Mutating a minibinder against an Actinoplanes flavin reductase

The target is a flavin reductase from Actinoplanes, or possibly one domain of it.

Target sequence: MDGGHRPKRPEWDCAACGRDWPCDPAREELAADTGGGTTLAVLMWTYLEDFALDAGPGPFAGAFDRFIAWTRGGTRGQ

Starting binder sequence: MSKKEKVKEAKKELKKHLEKKLKNIKDPEKKELIKSAINRALNLLEIFAGKGYSIEEKVEMISKFIDVL

Structure prediction before any mutation:
Amino acid sequence: MDGGHRPKRPEWDCAACGRDWPCDPAREELAADTGGGTTLAVLMWTYLEDFALDAGPGPFAGAFDRFIAWTRGGTRGQ
Amino acid sequence: MSKKEKVKEAKKELKKHLEKKLKNIKDPEKKELIKSAINRALNLLEIFAGKGYSIEEKVEMISKFIDVL
């Protein structure tokens, strides 16, 4: 059940669960792997850049919320 | 104002925002990580013009990114 929660490019759906990546399990894994905080936010910015390249011209409203905003509360131990 | 001048002014304001953020950070490793990430984002601002996001949208995203870090 815990097959890798990875983005399928160019759609950026989760390869394991089919939800928009980063899905909740991916967010938990990414926070655990980085230790959260600034390191997590910087990593997620690199994914946002890749997403922007794949998305092409079009609405990007919510891309910051999807990739970056949640990292504020993503640190282990809250 | 030309696109080049808009980018120049935007980078200047974002660097001021960055410096305010950095004043409150004592950990030198964290400081360097933030500086490096934001400087890279600022350099890409000119390169990514016309690739999915407007200059104004990218400026807003970088400003919010500084706030998060």

Nothing here was measured: all structures and outcomes are computed predictions.

The first step is K64Y, in the binder's third helix, where Lys64 rests against the target's Phe64. The mutation is predicted to impair binding severely, and the starting design remains the running best. The variant has no reliable placement on the target, perhaps because a rigid ring cannot fit where the flexible lysine lies.

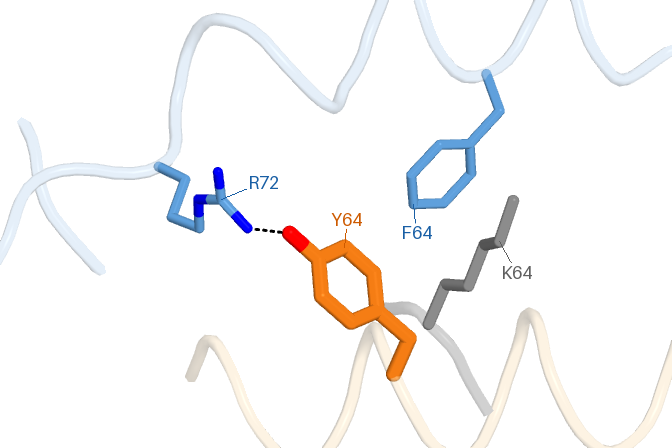
K64Y near the target's Phe64 and Arg72, with the old side chain gray, the new one orange and target residues blue. These views use one predicted model apiece and draw its polar contacts as dashes; the text follows the consensus of the predictions, so the two can differ.

Next comes K30D+K51M+E57S. In the binder's second helix, Lys30 touches the target's Thr38 and Lys51 has no steady partner; in the third, Glu57 meets the target's Phe60. The variant ranks higher and becomes the running best. Asp30 adds a hydrogen bond to Thr38, Met51 lies against the target's Leu53, and Ser57 only grazes Phe60. The new polar and hydrophobic contacts may outweigh losses elsewhere, including binder Leu69's backbone hydrogen bond to Thr38, but no single mutation can be credited.

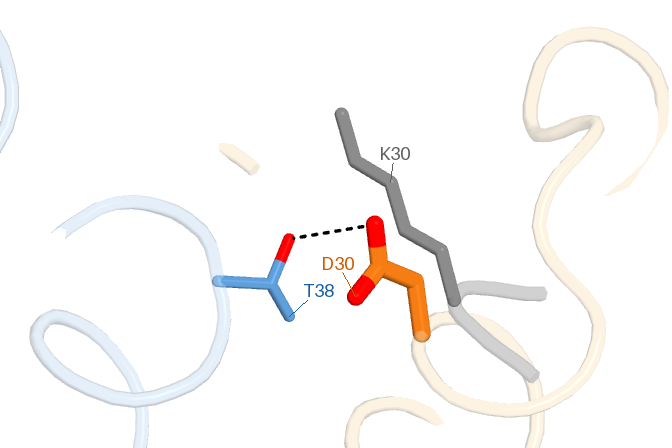
K30D beside the target's Thr38.

A41G+Y53F+F65A alters binder Ala41, which touches the target's Trp45; loop residue Tyr53, which hydrogen-bonds to the target backbone at Ala52, Leu53 and Gly56; and Phe65, which covers the target's Ala41, Val42 and Trp45. It ranks far lower and is dropped. No dependable complex emerges. Losing the tyrosine hydroxyl, the ring at binder position 65, or both could be responsible.

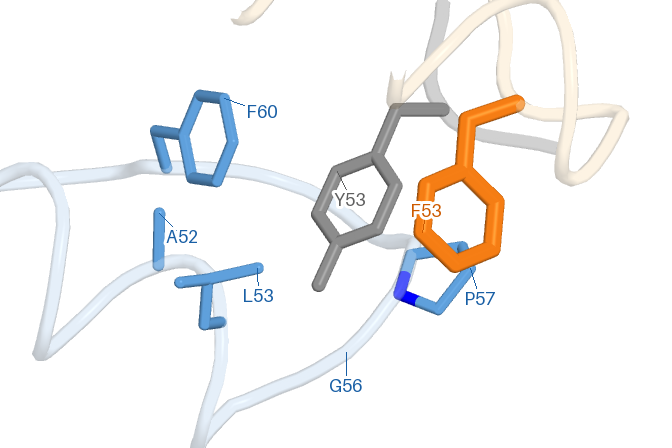
Y53F, overlaid on the earlier design's pose, with the target's Ala52, Leu53, Gly56, Pro57 and Phe60.

V68F enlarges a residue near the end of the binder's third helix, where Val68 contacts the target's Phe64 and Arg72. This is predicted to improve binding and is carried forward. Phe68 keeps those contacts, including a backbone hydrogen bond to Arg72, and reaches the target's Ile68 and Ala69. Binder Phe65 also gains the target's Phe64 and Ile68. The ring probably fills out a hydrophobic patch that valine only partly covers.

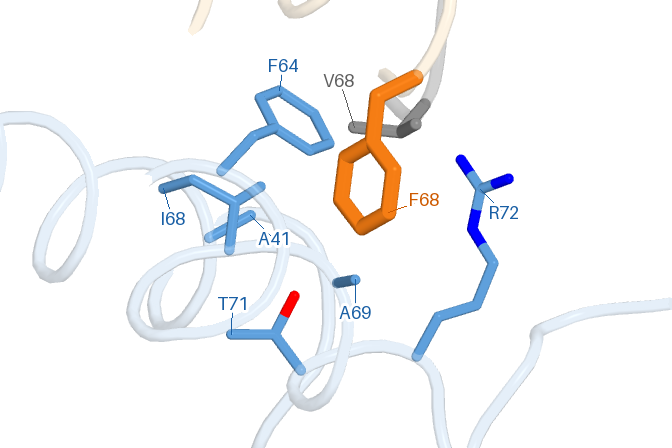
V68F among the target's Phe64, Ile68, Ala69 and Arg72.

In G50K+M61L+K64N, binder Gly50 has no lasting contact, Met61 sits against the target's Trp45, Leu48 and Phe64, and Lys64 also touches Phe64. The combination is predicted to be harmful and is set aside. Lys50 finds no partner, Leu61 trades Leu48 for the target's Phe60, and Asn64 retains Phe64. Binder Tyr53 loses its hydrogen bond to the target's Leu53, so the neighboring loop may be disturbed.

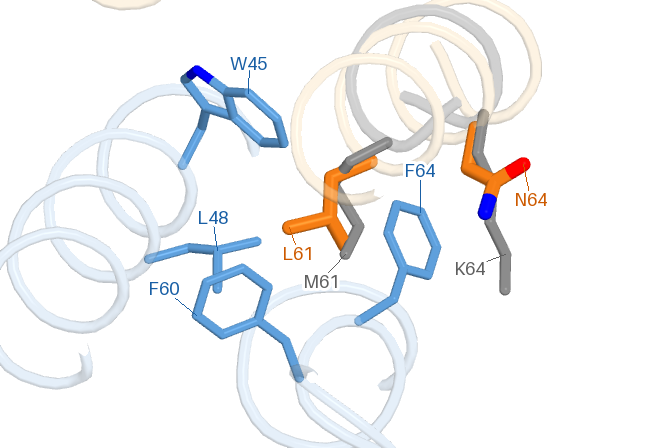
M61L and K64N with the target's Trp45, Leu48, Phe60 and Phe64.

D30S+A37W replaces the binder's Asp30, hydrogen-bonded to the target's Thr38, and Ala37, which faces the target's Val42. The pair ranks far below the running best. Ser30 still touches Thr38 but without the hydrogen bond, while Trp37 contacts both Val42 and the target's Trp45. Binder Tyr53 also loses some of its hold. Besides the missing bond, a likely problem is that tryptophan wedges apart closely spaced helices.

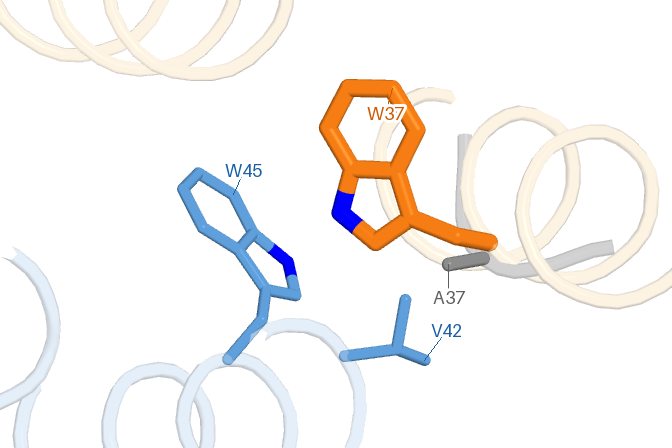
A37W against the target's Val42 and Trp45.

The next step, Y53T+F65Q, removes binder Tyr53 from the target's Ala52 to Pro57 stretch, and Phe65 from the target's Ala41, Trp45, Phe64 and Ile68. Predicted binding suffers greatly, and the variant is discarded. Its position on the target is too uncertain to read contacts from. Threonine may be too short to replace tyrosine, and polar glutamine is probably a poor match for such hydrophobic surroundings.

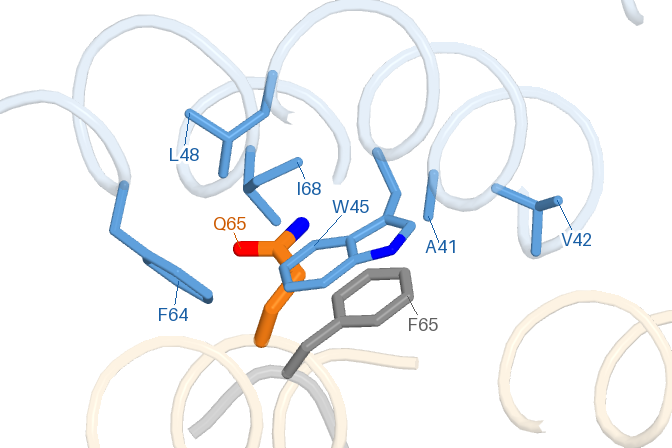
F65Q, overlaid on the earlier design's pose, with the target's Ala41, Trp45, Phe64 and Ile68.

Y53H+K58R changes binder Tyr53, with its hydrogen bonds to the target backbone, and Lys58, which just brushes the target's Ala52. Together they are predicted to be helpful, giving a new running best. His53 lacks those bonds but nestles against the target's Ala52, Gly56, Pro57 and Phe60; Arg58 lightly touches Ala52 and Phe60. The hydroxyl is therefore dispensable in this setting, and a compact ring may fit well, though either mutation could supply the gain.

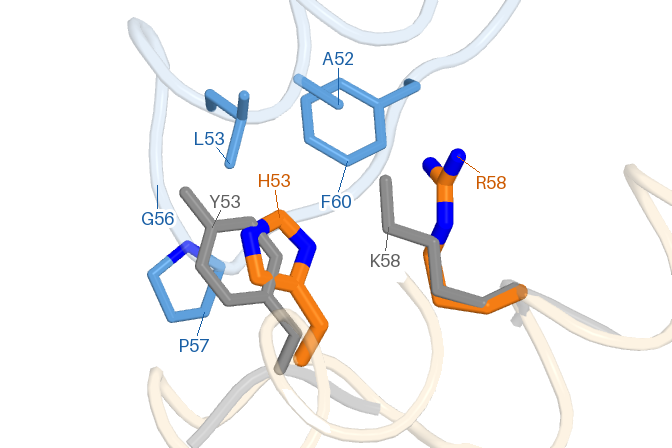
Y53H and K58R near the target's Ala52, Gly56, Pro57 and Phe60.

L44V+H53G shortens binder Leu44, which lies along the target's Glu49, and removes the His53 ring from its site by the target's Pro57 and Phe60. The result ranks lower and is not kept. Val44 hardly reaches Glu49, Gly53 has no steady contact, and binder Phe48 and Met51 both lose the target's Leu53. This end of the interface seems to loosen when the side chains shrink.

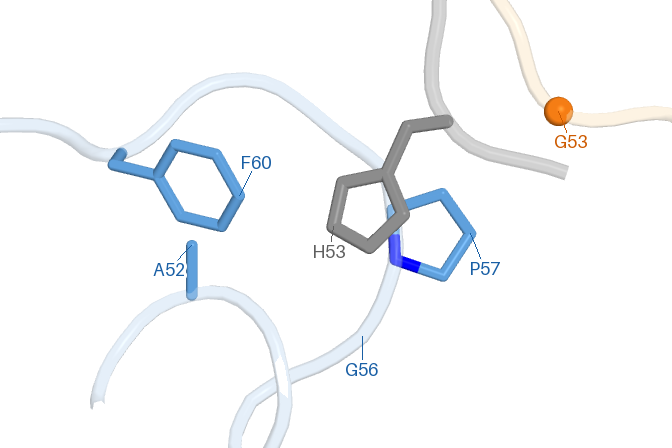
H53G with the target's Ala52, Gly56, Pro57 and Phe60.

With A41G+R58F, the binder gives up Ala41, against the target's Trp45, and Arg58, which skims the target's Ala52 and Phe60. This is predicted to impair binding, so the running best stands. Gly41 makes a backbone hydrogen bond to the target's Glu49, and Phe58 contacts Trp45 and Ala52. However, binder Met51 loses the target's Leu53 and His53 loses Ala52, suggesting that the new contacts displace existing ones.

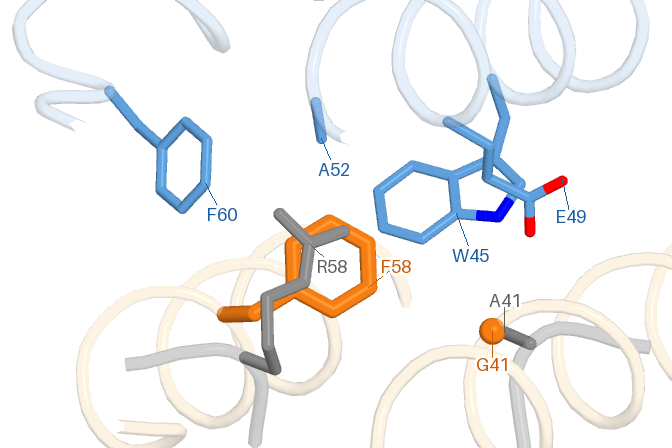
R58F and A41G with the target's Trp45, Glu49, Ala52 and Phe60.

D30E+H53R+M61L involves binder Asp30 on the target's Thr38, His53 by the target's Pro57 and Phe60, and Met61 on the target's Trp45, Leu48 and Phe64. It ranks below the running best. Glu30 preserves the hydrogen bond, but Arg53 makes only glancing contacts and Leu61 loses Leu48. A long, charged chain may be unable to mimic the snug histidine ring, although the mutations share the outcome.

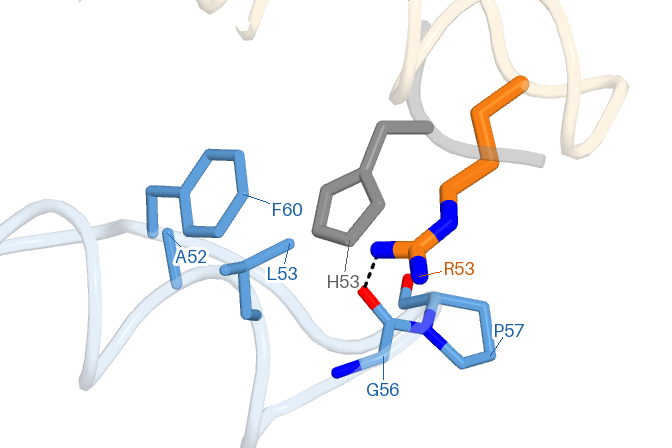
H53R near the target's Ala52, Leu53, Gly56, Pro57 and Phe60.

E29R+K64N pairs a change at binder Glu29, which has no steady target contact, with one at Lys64, next to the target's Phe64. The pair is predicted to be harmless but no better, and is not adopted. Arg29 stays clear of the target and Asn64 keeps Phe64. Binder position 64 apparently needs no positive charge, which fits the idea that tyrosine's bulk causes the earlier trouble.

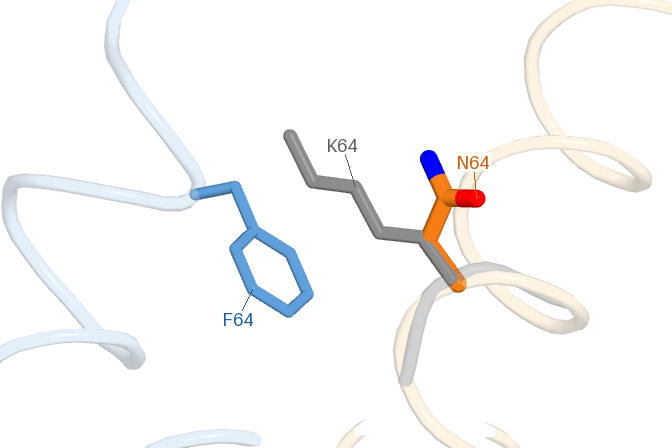
K64N beside the target's Phe64.

A41G alone removes the binder methyl group that touches the target's Trp45. The rank is about the same, and alanine stays. Gly41 loses Trp45 and only brushes the target's Glu49. The methyl seems to contribute little, which points toward the accompanying mutations in the earlier steps containing A41G.

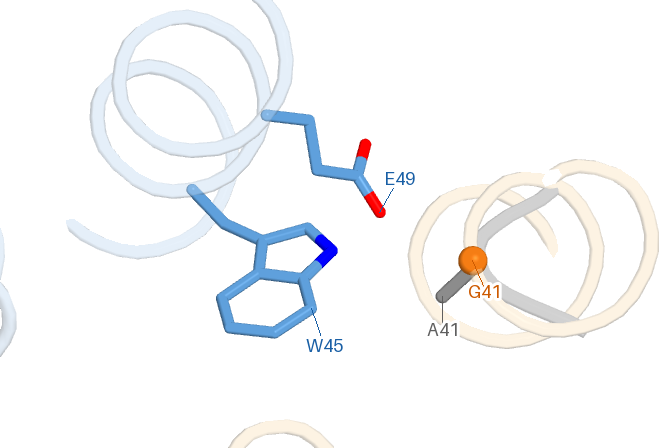
A41G near the target's Trp45 and Glu49.

E29R by itself reverses the charge of binder Glu29, which sits off the interface in the second helix. Predicted binding is essentially unchanged, as is the running best. Arg29 finds no steady partner either, presumably leaving its charge with little influence.

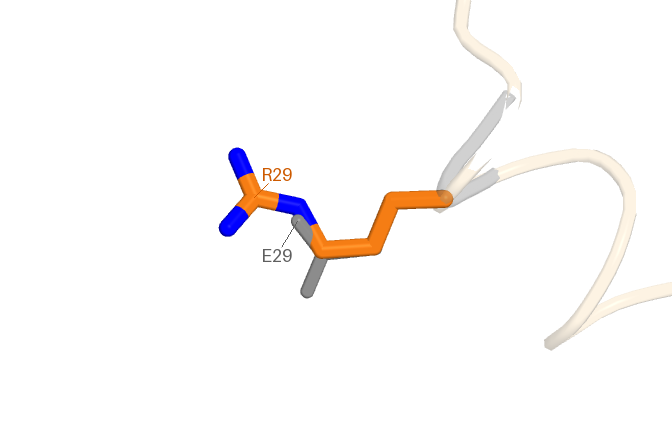
E29R, with no target residue close enough to draw.

M61L alone swaps the binder methionine that contacts the target's Trp45, Leu48 and Phe64. It ranks roughly level, and Met61 is retained. Leucine reaches the same residues, so a hydrophobic side chain of similar size appears sufficient. M61L alone is thus unlikely to explain the earlier losses that include it.

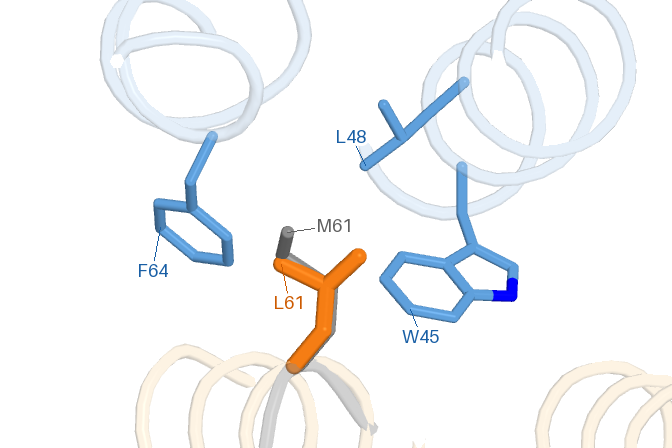
M61L among the target's Trp45, Leu48 and Phe64.

F48I+F65Y alters binder Phe48, spread over the target's Glu49, Ala52 and Leu53, and Phe65, set among the target's Ala41, Trp45, Phe64 and Ile68. The step is predicted to be very harmful and is rejected. Ile48 scarcely reaches Leu53, and binder His53 loses the target's Ala52 and Phe60. Tyr65 hydrogen-bonds to the backbone of the target's Ala41, but that may not repay burying a hydroxyl or losing the ring at binder position 48.

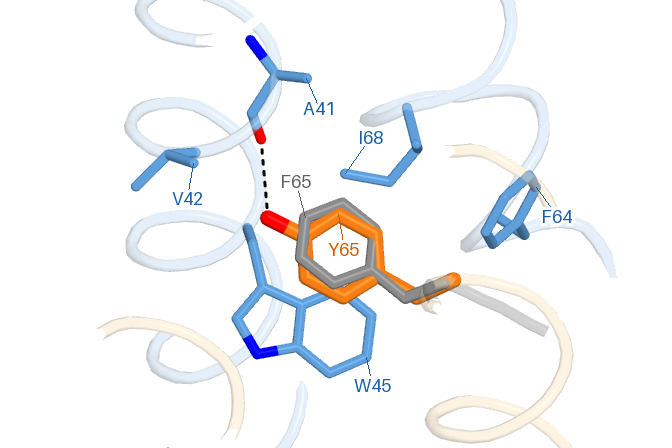
F65Y with the target's Ala41, Val42, Trp45, Phe64 and Ile68.

N43I+R58F replaces binder Asn43, which has no steady partner, and Arg58, in light contact with the target's Ala52 and Phe60. The variant ranks lower and is left behind. Ile43 makes no steady contact, while Phe58 meets the target's Trp45 and Phe60. Binder His53 again loses Ala52, hinting that the added ring shifts its neighbors.

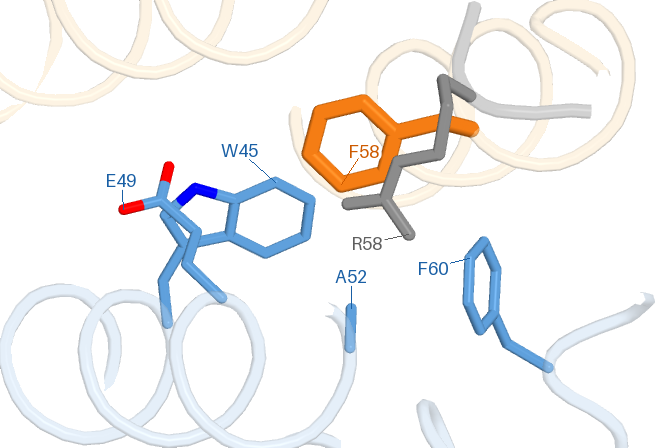
R58F near the target's Trp45, Glu49, Ala52 and Phe60.

R58F alone exchanges binder Arg58, at the fringe of the target's Ala52 and Phe60, for an aromatic residue. It is predicted to impair binding, and arginine stays. Phe58 contacts the target's Trp45 and binder Met61 gains Phe60, so the contacts do not explain the loss. This mutation could nevertheless account for the lower rank of both earlier pairs containing it.

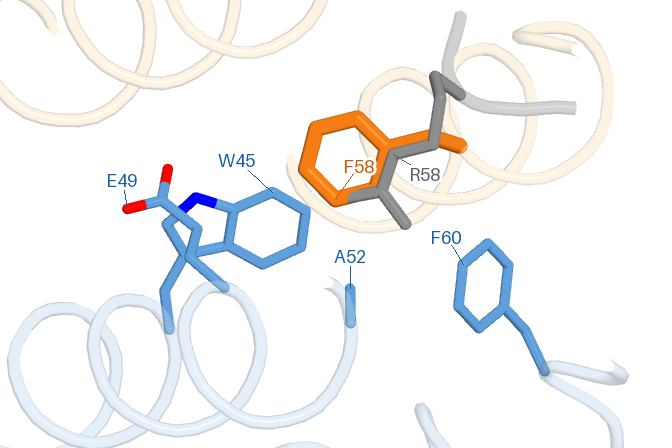
R58F with the target's Trp45, Glu49, Ala52 and Phe60.

The overall best design carries K30D+K51M+Y53H+E57S+K58R+V68F. It ranks far higher than the start, and its interface is predicted with confidence.

Final binder sequence: MSKKEKVKEAKKELKKHLEKKLKNIKDPEDKELIKSAINRALNLLEIFAGMGHSIESRVEMISKFIDFL

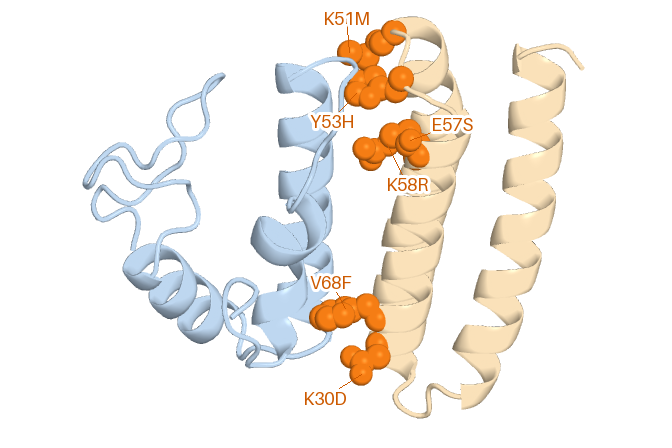
The final complex, with the target pale blue, the binder pale orange and side chains that differ from the start as orange spheres.

The predictions favor a binder that covers the target's hydrophobic patch around Trp45, Leu48, Phe64 and Ile68, using phenylalanine at binder positions 65 and 68 and methionine or leucine at 61. The benefit of Phe68 is isolated, whereas the case for Phe65 rests on combined mutations. At the target's Ala52 to Phe60 stretch, they favor binder Phe48, hydrophobic Met51 and a ring such as histidine at position 53. Polar contacts complete the modelled interface: binder Asp30 hydrogen-bonds to the target's Thr38, and binder Arg40, never mutated, forms a salt bridge with the target's Glu49.

On the binder, the predictions argue against tyrosine at 64 and phenylalanine at 58 and, less directly, against bulk at 37, smaller side chains at 44 and 48, glycine, threonine or arginine at 53, and small or polar replacements at 65. They tolerate arginine at 29, glycine at 41 and asparagine at 64.